# Computed variants of a nanobody against a Francisella DUF4440 domain-containing protein

The target was a DUF4440 domain-containing protein from Francisella; the sequence shown may be one domain of it. The binder was a nanobody, numbered sequentially along the chain.

Target sequence: MKKIIIVIASMLIALTANATGDCSNKSFNDIKSKARQMEQAWDSADVEKVVSFYADDFIYMSGGKPYTTKNAVLKHYVDGFAANSSGKRDMGKLKLNYQYCRNLDQNYQLVILKFIWTSSDGKVASGHDLLVWHKDSKGDYEIIVDFPQ

Starting nanobody sequence: QVQLQESGGGLVQAGDSLRLSCAASGRTDDILAMGWFRQAPGKEREFVAGIYLLFGGTHYADFVKGRFTISRDNVKNTVYLQMNSLKPEDTAVYYCAASRNFIRLIRAEKYKYWGQGTQVTVSS

Co-folded model of the target and the binder:
Amino acid sequence: MKKIIIVIASMLIALTANATGDCSNKSFNDIKSKARQMEQAWDSADVEKVVSFYADDFIYMSGGKPYTTKNAVLKHYVDGFAANSSGKRDMGKLKLNYQYCRNLDQNYQLVILKFIWTSSDGKVASGHDLLVWHKDSKGDYEIIVDFPQ
Amino acid sequence: QVQLQESGGGLVQAGDSLRLSCAASGRTDDILAMGWFRQAPGKEREFVAGIYLLFGGTHYADFVKGRFTISRDNVKNTVYLQMNSLKPEDTAVYYCAASRNFIRLIRAEKYKYWGQGTQVTVSS
Repeated sequence: MKKIIIVIASMLIALTANATGDCSNKSFNDIKSKARQMEQAWDSADVEKVVSFYADDFIYMSGGKPYTTKNAVLKHYVDGFAANSSGKRDMGKLKLNYQYCRNLDQNYQLVILKFIWTSSDGKVASGHDLLVWHKDSKGDYEIIVDFPQ
Repeated sequence: QVQLQESGGGLVQAGDSLRLSCAASGRTDDILAMGWFRQAPGKEREFVAGIYLLFGGTHYADFVKGRFTISRDNVKNTVYLQMNSLKPEDTAVYYCAASRNFIRLIRAEKYKYWGQGTQVTVSS
């Protein structure tokens, strides 16, 4: 009687990481575009425009403290970056590098980003931030959760 | 309650200037954004210009940038739209709008208070 040799072929399953966690998917283009607009607003010290990307009912958590109004977030930013004697504010330069993106559903997208802040005198600080974007009934995205670190 | 009253509309010729005013009355101490929108017959209402009232940041629609200037007088609770080099395609009813929040200025549905509008007619 001939022994049947069963050869177990190892199948490498190529996971398509592009569908989950990969920000290169075109479904994230709108929130990436908003990140560019937020960087430009920050770099211009247009703090009102920066906070305008938040939904009316958002949650912002910074340094263990919650901020639930746009005015409170605006004060948090302006208190961190005093205007000079002429009233001009220097907030440095901000980069928002999207690292992980996920569709939670058709109207909610989660982002983990690395922020890089550079002061006008060349000091650098960086960290991570968690954003949840909500697509409203007009098809526009607004931040409902912002949780740095 | 906030009431908005536009004024300064009228009939002008192409190349002329007009200055629109929007006076806010009522509880105005926490208005944070104001904008101008326009609506021509048979068209949707469209954004023209907007301003934040705390620090004065402005935004303009691409089709009017360079010809129109939005400004504010926080003491009078009034915003202005200076319209220069008017064209027949600027003919519309111009609406003032206000929000108690820092909204994206182009988003008409984010403004809770609206004026009745003022007609601007530009003849060729």

The site combined helical residues (K34, V47 to F53, K70 to V78), strand residues (D136, D140 to E142) and loop residues including D46, D56, R89 and K138. It was a mixed surface: nonpolar V47, V51, F53, L74 and V78 lay among acidic and basic side chains.

In the starting model, CDR2 of the binder met target E48 through the backbones of L54, F55 and G57, while F55 also packed against L74 and V78. In CDR3, F102 packed against the helices, and R104, R107 and K110 paired with target acids. All structures and outcomes reported here were computed; none was measured in a laboratory.

## R104L/K110D

Binder R104 formed a salt bridge with target D140 and packed on S52 and F53, although it also lay near the like-charged K34. K110 formed a salt bridge with E142. The variant was predicted to destabilize the complex strongly, and no reliable binding pose emerged. Both mutations removed a positive charge facing target acids, a likely cause, but their effects could not be separated. The parent sequence was unchanged.

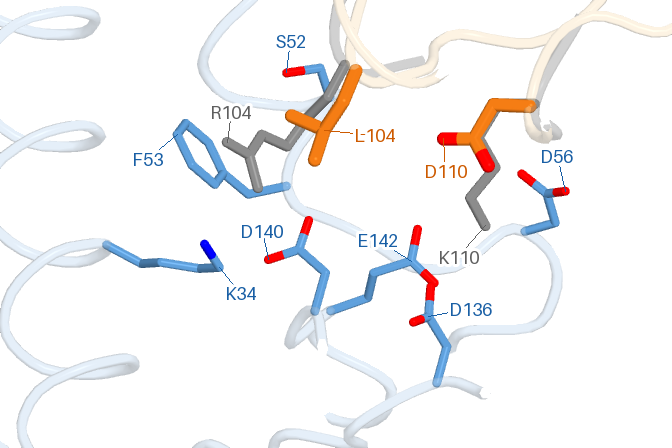
Close-up of R104L/K110D laid onto the parent pose, with old side chains gray, new ones orange and target residues blue, including K34, D140 and E142. Here and below, any dashes link polar atoms that lie close in one sampled model; the text goes by what most predictions agree on, which may be fewer bonds.

## L54V/K110D

L54 made a backbone hydrogen bond to target E48 and packed on L74; K110 paired with E142. Computed binding went down sharply, again without a dependable pose. D110 would place a negative charge where the parent sequence had a positive one facing E142, which probably hurt. The share due to L54V was unknown, and the parent sequence stood.

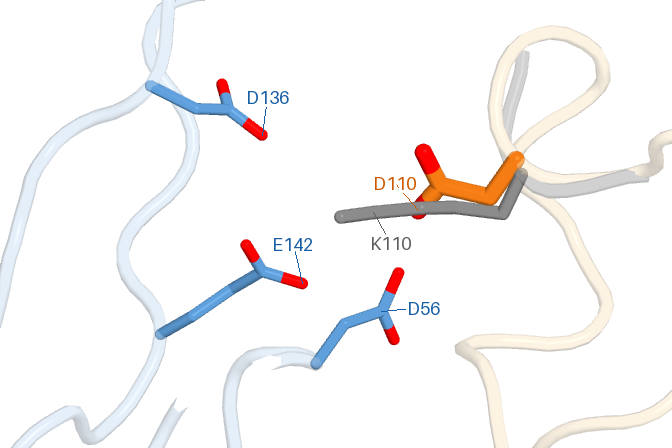
Close-up of K110D laid onto the parent pose, with target D56, D136 and E142.

## T58K/F102Y

T58 had no steady target contact. F102 packed on target E48, V51, K70, N71 and L74, and its backbone hydrogen-bonded to K70. The variant outperformed the parent sequence in silico and replaced it, carrying both mutations forward. Y102 kept the backbone bond and most of the packing but lost N71, L54 no longer packed on L74, and K58 still had no steady contact. The listed contacts therefore did not explain the gain.

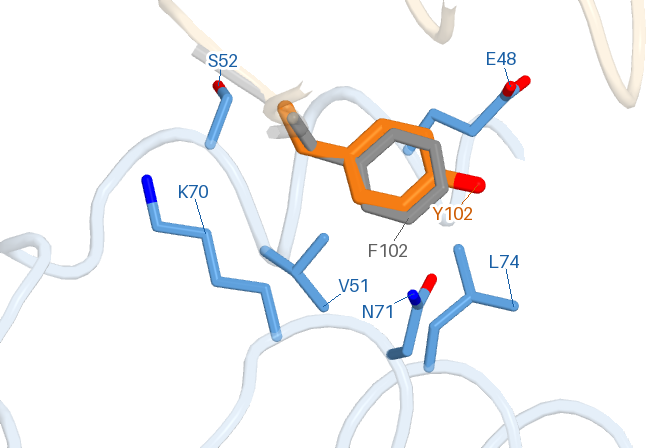
Close-up of F102Y, with target E48, V51, S52, K70, N71 and L74.

## R104Y/R107L

R104 retained its salt bridge with target D140 and its packing on S52 and F53. R107 formed salt bridges with D136 and D140 and packed on D140. This variant underperformed by a wide margin in silico, and its pose could not be modelled with confidence. Losing two positive charges beside target acids plausibly contributed, though neither mutation was tested alone. Both arginines stayed in the parent sequence.

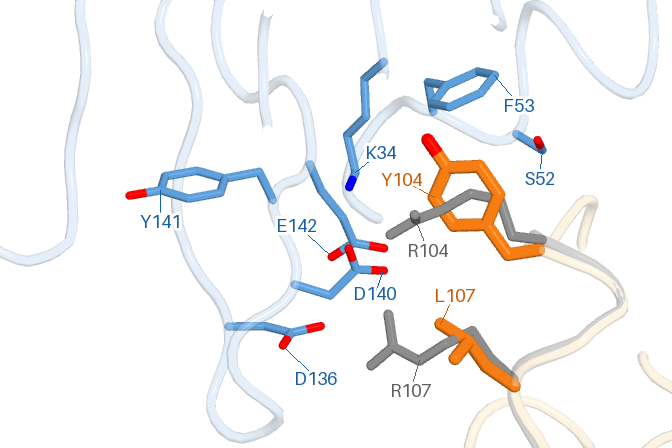
Close-up of R104Y/R107L laid onto the parent pose, with target K34, F53, D136, D140 and E142.

## G57R/Y102F

G57 lay lightly against target D46 and E48, while Y102 packed on E48, V51, K70 and L74. The double mutation was predicted to destabilize the complex strongly, leaving no trustworthy pose. Because F102 had been accommodated in the starting design, suspicion falls on the large, charged side chain replacing glycine. That remains an inference, since the starting design also had T58 rather than K58. The parent sequence was retained.

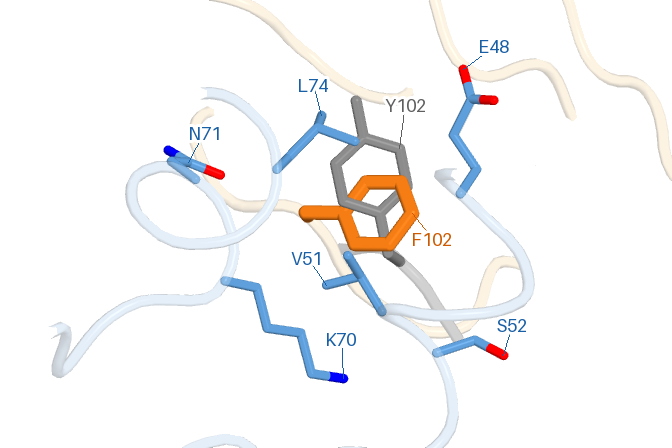
Close-up of Y102F, with target E48, V51, S52, K70, N71 and L74.

## Y52H/L54V

Y52 packed on target E48 and K49, and L54 supplied a backbone hydrogen bond to E48. Computed binding fell far below that of the parent sequence, which was kept, and the interface was not confidently placed. Both new side chains are smaller, so lost contact surface is a possible reason; the pair does not show which mutation mattered more.

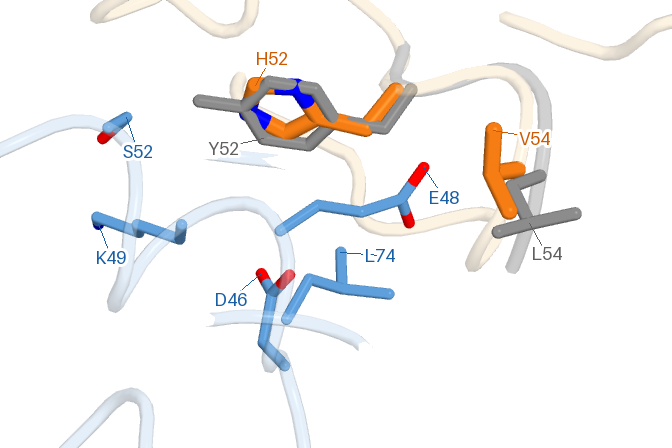
Close-up of Y52H/L54V laid onto the parent pose, with target D46, E48, K49, S52 and L74.

## Y102S/R104K

Here Y102 covered target E48, V51, K70 and L74, and R104 paired with D140 while packing on S52 and F53. In silico, the variant fell far short of the parent sequence, with no stable answer for the pose. Serine lacks the large aromatic surface of tyrosine, a probable contributor. R104K preserved the positive charge, but its own effect was hidden by the paired mutation. Neither change was kept.

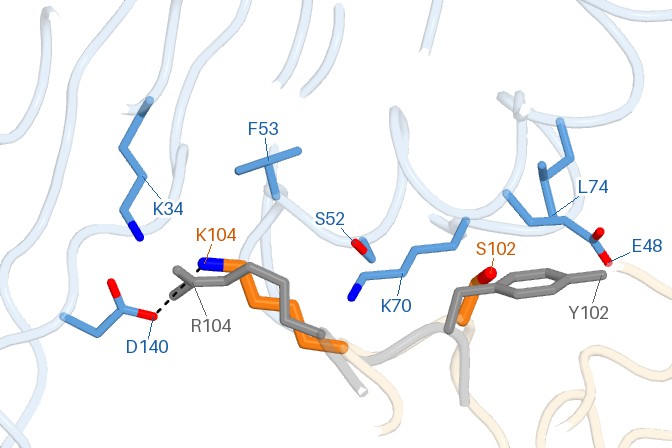
Close-up of Y102S/R104K, with target K34, E48, F53, K70, L74 and D140.

## F55P

F55 packed on target E48, L74 and V78, and its backbone hydrogen-bonded to E48. This single mutation was predicted to destabilize the complex strongly, and the model gave no credible pose. Proline restricts the backbone, which may be poorly suited to a position that uses its backbone to hold E48. F55 remained in the parent sequence.

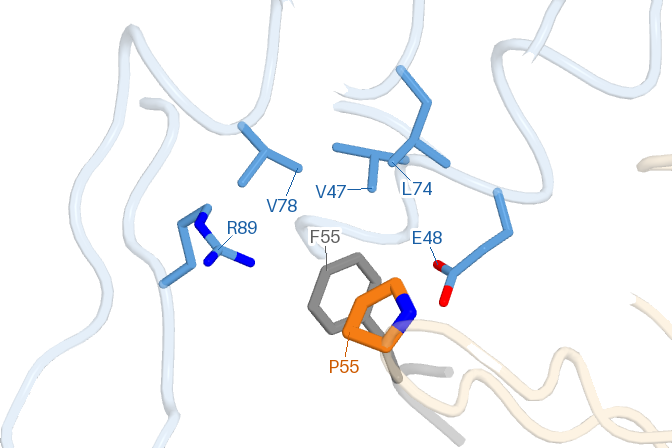
Close-up of F55P, with target V47, E48, L74, V78 and R89.

## Y52N/Y102H

Y52 packed on target E48 and K49, and Y102 on E48, V51, K70 and L74. Computed binding dropped sharply, with the pose left unresolved, so the parent sequence carried on. Two tyrosines had given way to smaller, more polar side chains, consistent with lost packing, but the separate contributions remained unknown.

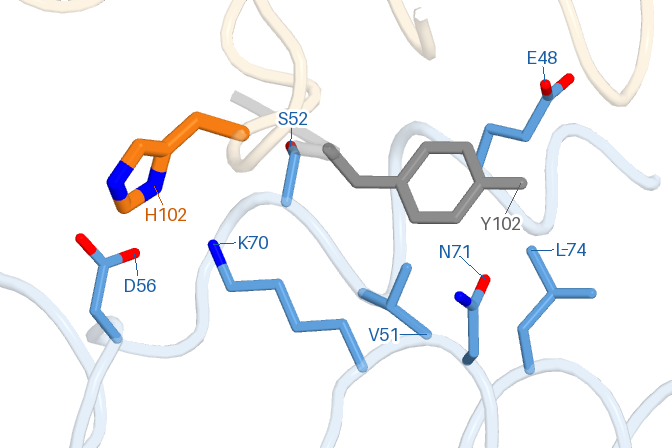
Close-up of Y102H laid onto the parent pose, with target E48, V51, D56, K70, N71 and L74.

## Y102R

This mutation tested position 102 alone, where Y102 packed on target E48, V51, K70 and L74 and made a backbone hydrogen bond to K70. The variant underperformed the parent sequence in silico, though the drop was not among the largest, and it was not adopted. R102 kept the backbone bond and the packing on E48, V51 and L74, adding a salt bridge with E48 and a hydrogen bond to N71. Elsewhere, binder Y52 bonded to S52 and H59 to K49, but L54 lost its backbone bond to E48. Arginine's positive charge near target K70 may have offset the new contacts.

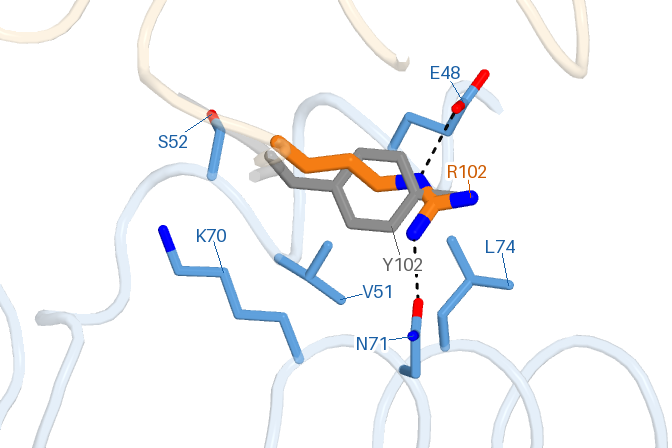
Close-up of Y102R, with target E48, V51, S52, K70, N71 and L74.

## Y52E/I103V

Y52 packed on target E48 and K49, whereas I103 made only slight contact with S52. The variant was predicted to destabilize the complex strongly and had no well-defined pose. Glutamate would bring a negative charge toward E48, a likely penalty, although K49 is also nearby and I103V was not isolated. The parent sequence was unaltered.

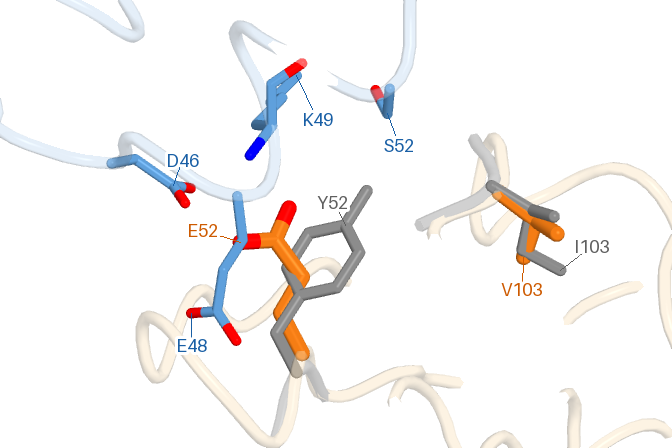
Close-up of Y52E/I103V laid onto the parent pose, with target D46, E48, K49 and S52.

## R107S

R107 formed salt bridges with target D136 and D140 and packed on D140. With only this residue changed, computed binding went down, a plain loss rather than a drastic one, and R107 was kept. S107 made only marginal contact with D140. The loss of a long, positively charged side chain beside two acids is the likely reason.

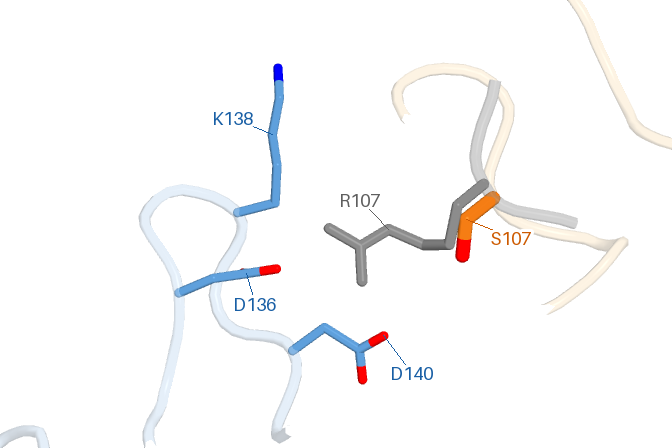
Close-up of R107S, with target D136, K138 and D140.

## Y52K/F55Y

Y52 packed on target E48 and K49; F55 packed on E48, L74 and V78 and made a backbone hydrogen bond to E48. The variant underperformed greatly in silico, without a convincing pose. Lysine could favor E48 but would also face the like-charged K49, and F55Y added a polar group near nonpolar residues. Which change was responsible could not be determined. The parent sequence remained in place.

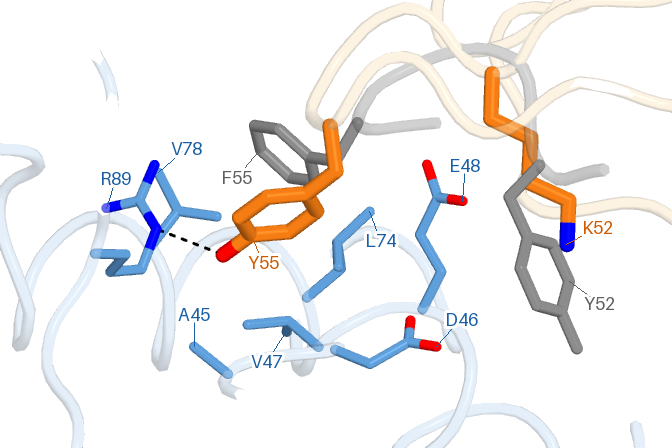
Close-up of Y52K/F55Y, with target D46, V47, E48, L74, V78 and R89.

## Y102N/R107K

Y102 provided packing on target E48, V51, K70 and L74, and R107 paired with D136 and D140. The double mutation sent computed binding down sharply, and the model could not settle the pose. Asparagine offers much less surface than tyrosine, a probable factor. Lysine kept the charge at 107, but its effect was not isolated. Both original residues stayed.

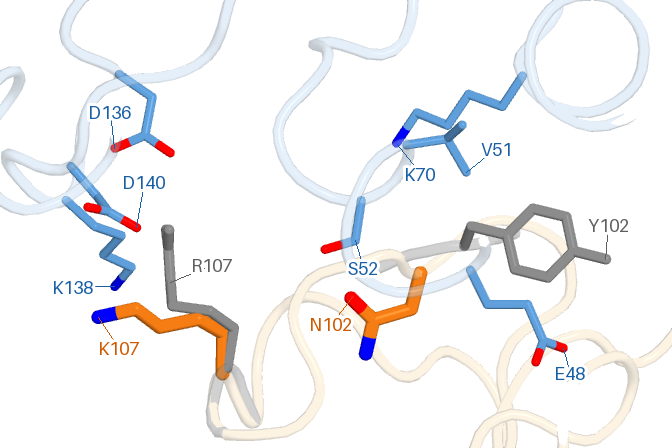
Close-up of Y102N/R107K laid onto the parent pose, with target E48, V51, K70, D136, K138 and D140.

## L32F/N101L

L32, in CDR1, lightly touched target E48 and N71, while N101 hydrogen-bonded to D56. The variant was predicted to destabilize the complex strongly, and its placement was not reliable. Leucine's side chain cannot hydrogen-bond to D56, which may explain part of the loss; the larger residue at 32 could also have mattered. Neither mutation was accepted.

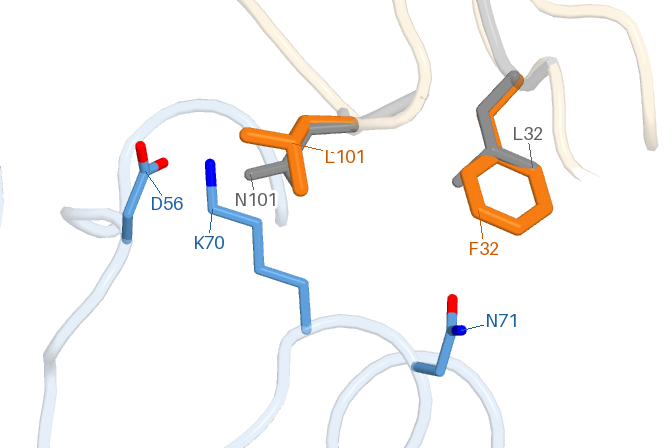
Close-up of L32F/N101L, with target D56, K70 and N71.

## F55L/E109D

F55 packed on target E48, L74 and V78, with a backbone hydrogen bond to E48; E109 packed on K138. The variant was predicted to stabilize the complex relative to the parent sequence, and both mutations were carried forward. L55 kept the backbone bond and packed on V47 and E48, while D109 still packed on K138. G56 and G57 gained backbone hydrogen bonds to E48, and R107 packed on K138 instead of D140. The added backbone bonds may have helped, but the gain could not be assigned to either mutation.

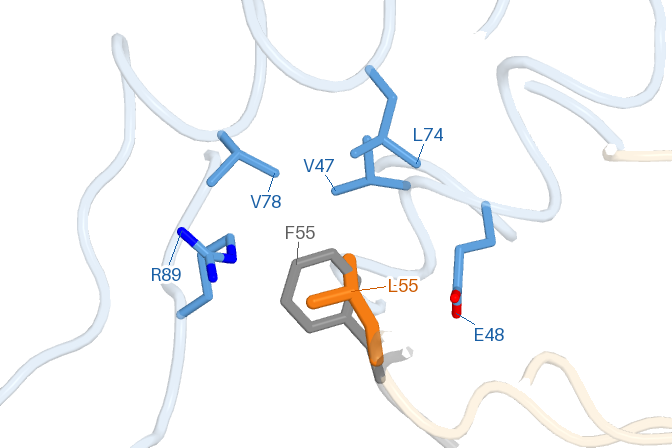
Close-up of F55L, with target V47, E48, L74, V78 and R89.

## I103Y

I103 made only slight contact with target S52. Changing it alone raised computed binding above the parent sequence, and Y103 was adopted. The new side chain packed on D56 and hydrogen-bonded to it. Tyrosine's larger surface and polar hydroxyl, both absent from isoleucine, offer a likely explanation.

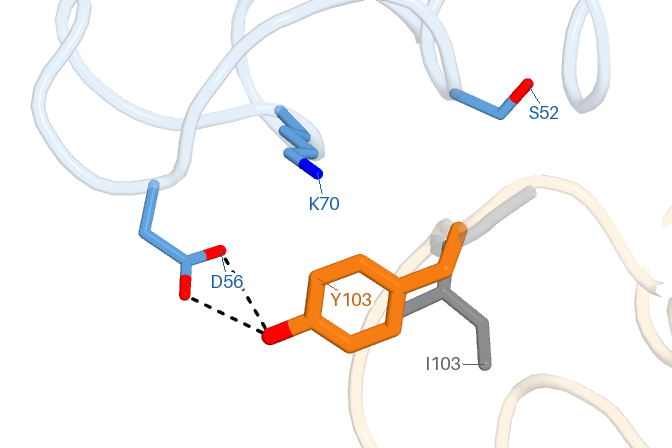
Close-up of I103Y, with target S52, D56 and K70.

## Final design

The best design carried F55L, T58K, F102Y, I103Y and E109D, and was predicted to bind far better than the starting nanobody. Its modelled interface was confident.

Final nanobody sequence: QVQLQESGGGLVQAGDSLRLSCAASGRTDDILAMGWFRQAPGKEREFVAGIYLLLGGKHYADFVKGRFTISRDNVKNTVYLQMNSLKPEDTAVYYCAASRNYYRLIRADKYKYWGQGTQVTVSS

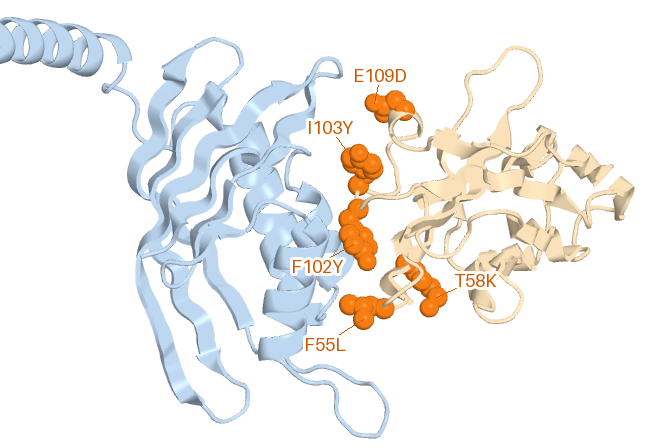
The whole final complex, with the target pale blue, the binder pale orange and side chains that differ from the start shown as orange spheres.

## What this target wants from a binder

The predictions favor a CDR2 loop that holds target E48 through its backbone, with L54, L55, G56 and G57 all contributing in the final model. Position 55 favored a flexible nonpolar residue: leucine appeared in a better variant, though alongside E109D, whereas proline alone failed badly. Glycine at 57 looks worth keeping, but arginine was tried there only in a pair. Y52 also merits caution, since histidine, asparagine, glutamate and lysine all accompanied large predicted losses, always with a second mutation.

In CDR3, position 102 favored a large aromatic side chain over target E48, V51, K70 and L74. Arginine alone was worse despite new polar contacts, and serine, asparagine and histidine fared badly in pairs. Tyrosine at 103 gave the only gain tied to a single mutation, probably by reaching D56. N101 also bonded to D56 and is best left alone, although N101L was never isolated.

Toward target D136, D140 and E142, the predictions favor positive charge. R107S alone weakened computed binding, while replacements at R104 and K110 coincided with large losses only in combinations. Whether lysine could replace R104 or R107 remains unresolved. The main things to avoid are proline at 55, small polar residues at 102 and, more tentatively, an acidic side chain at 110 facing E142.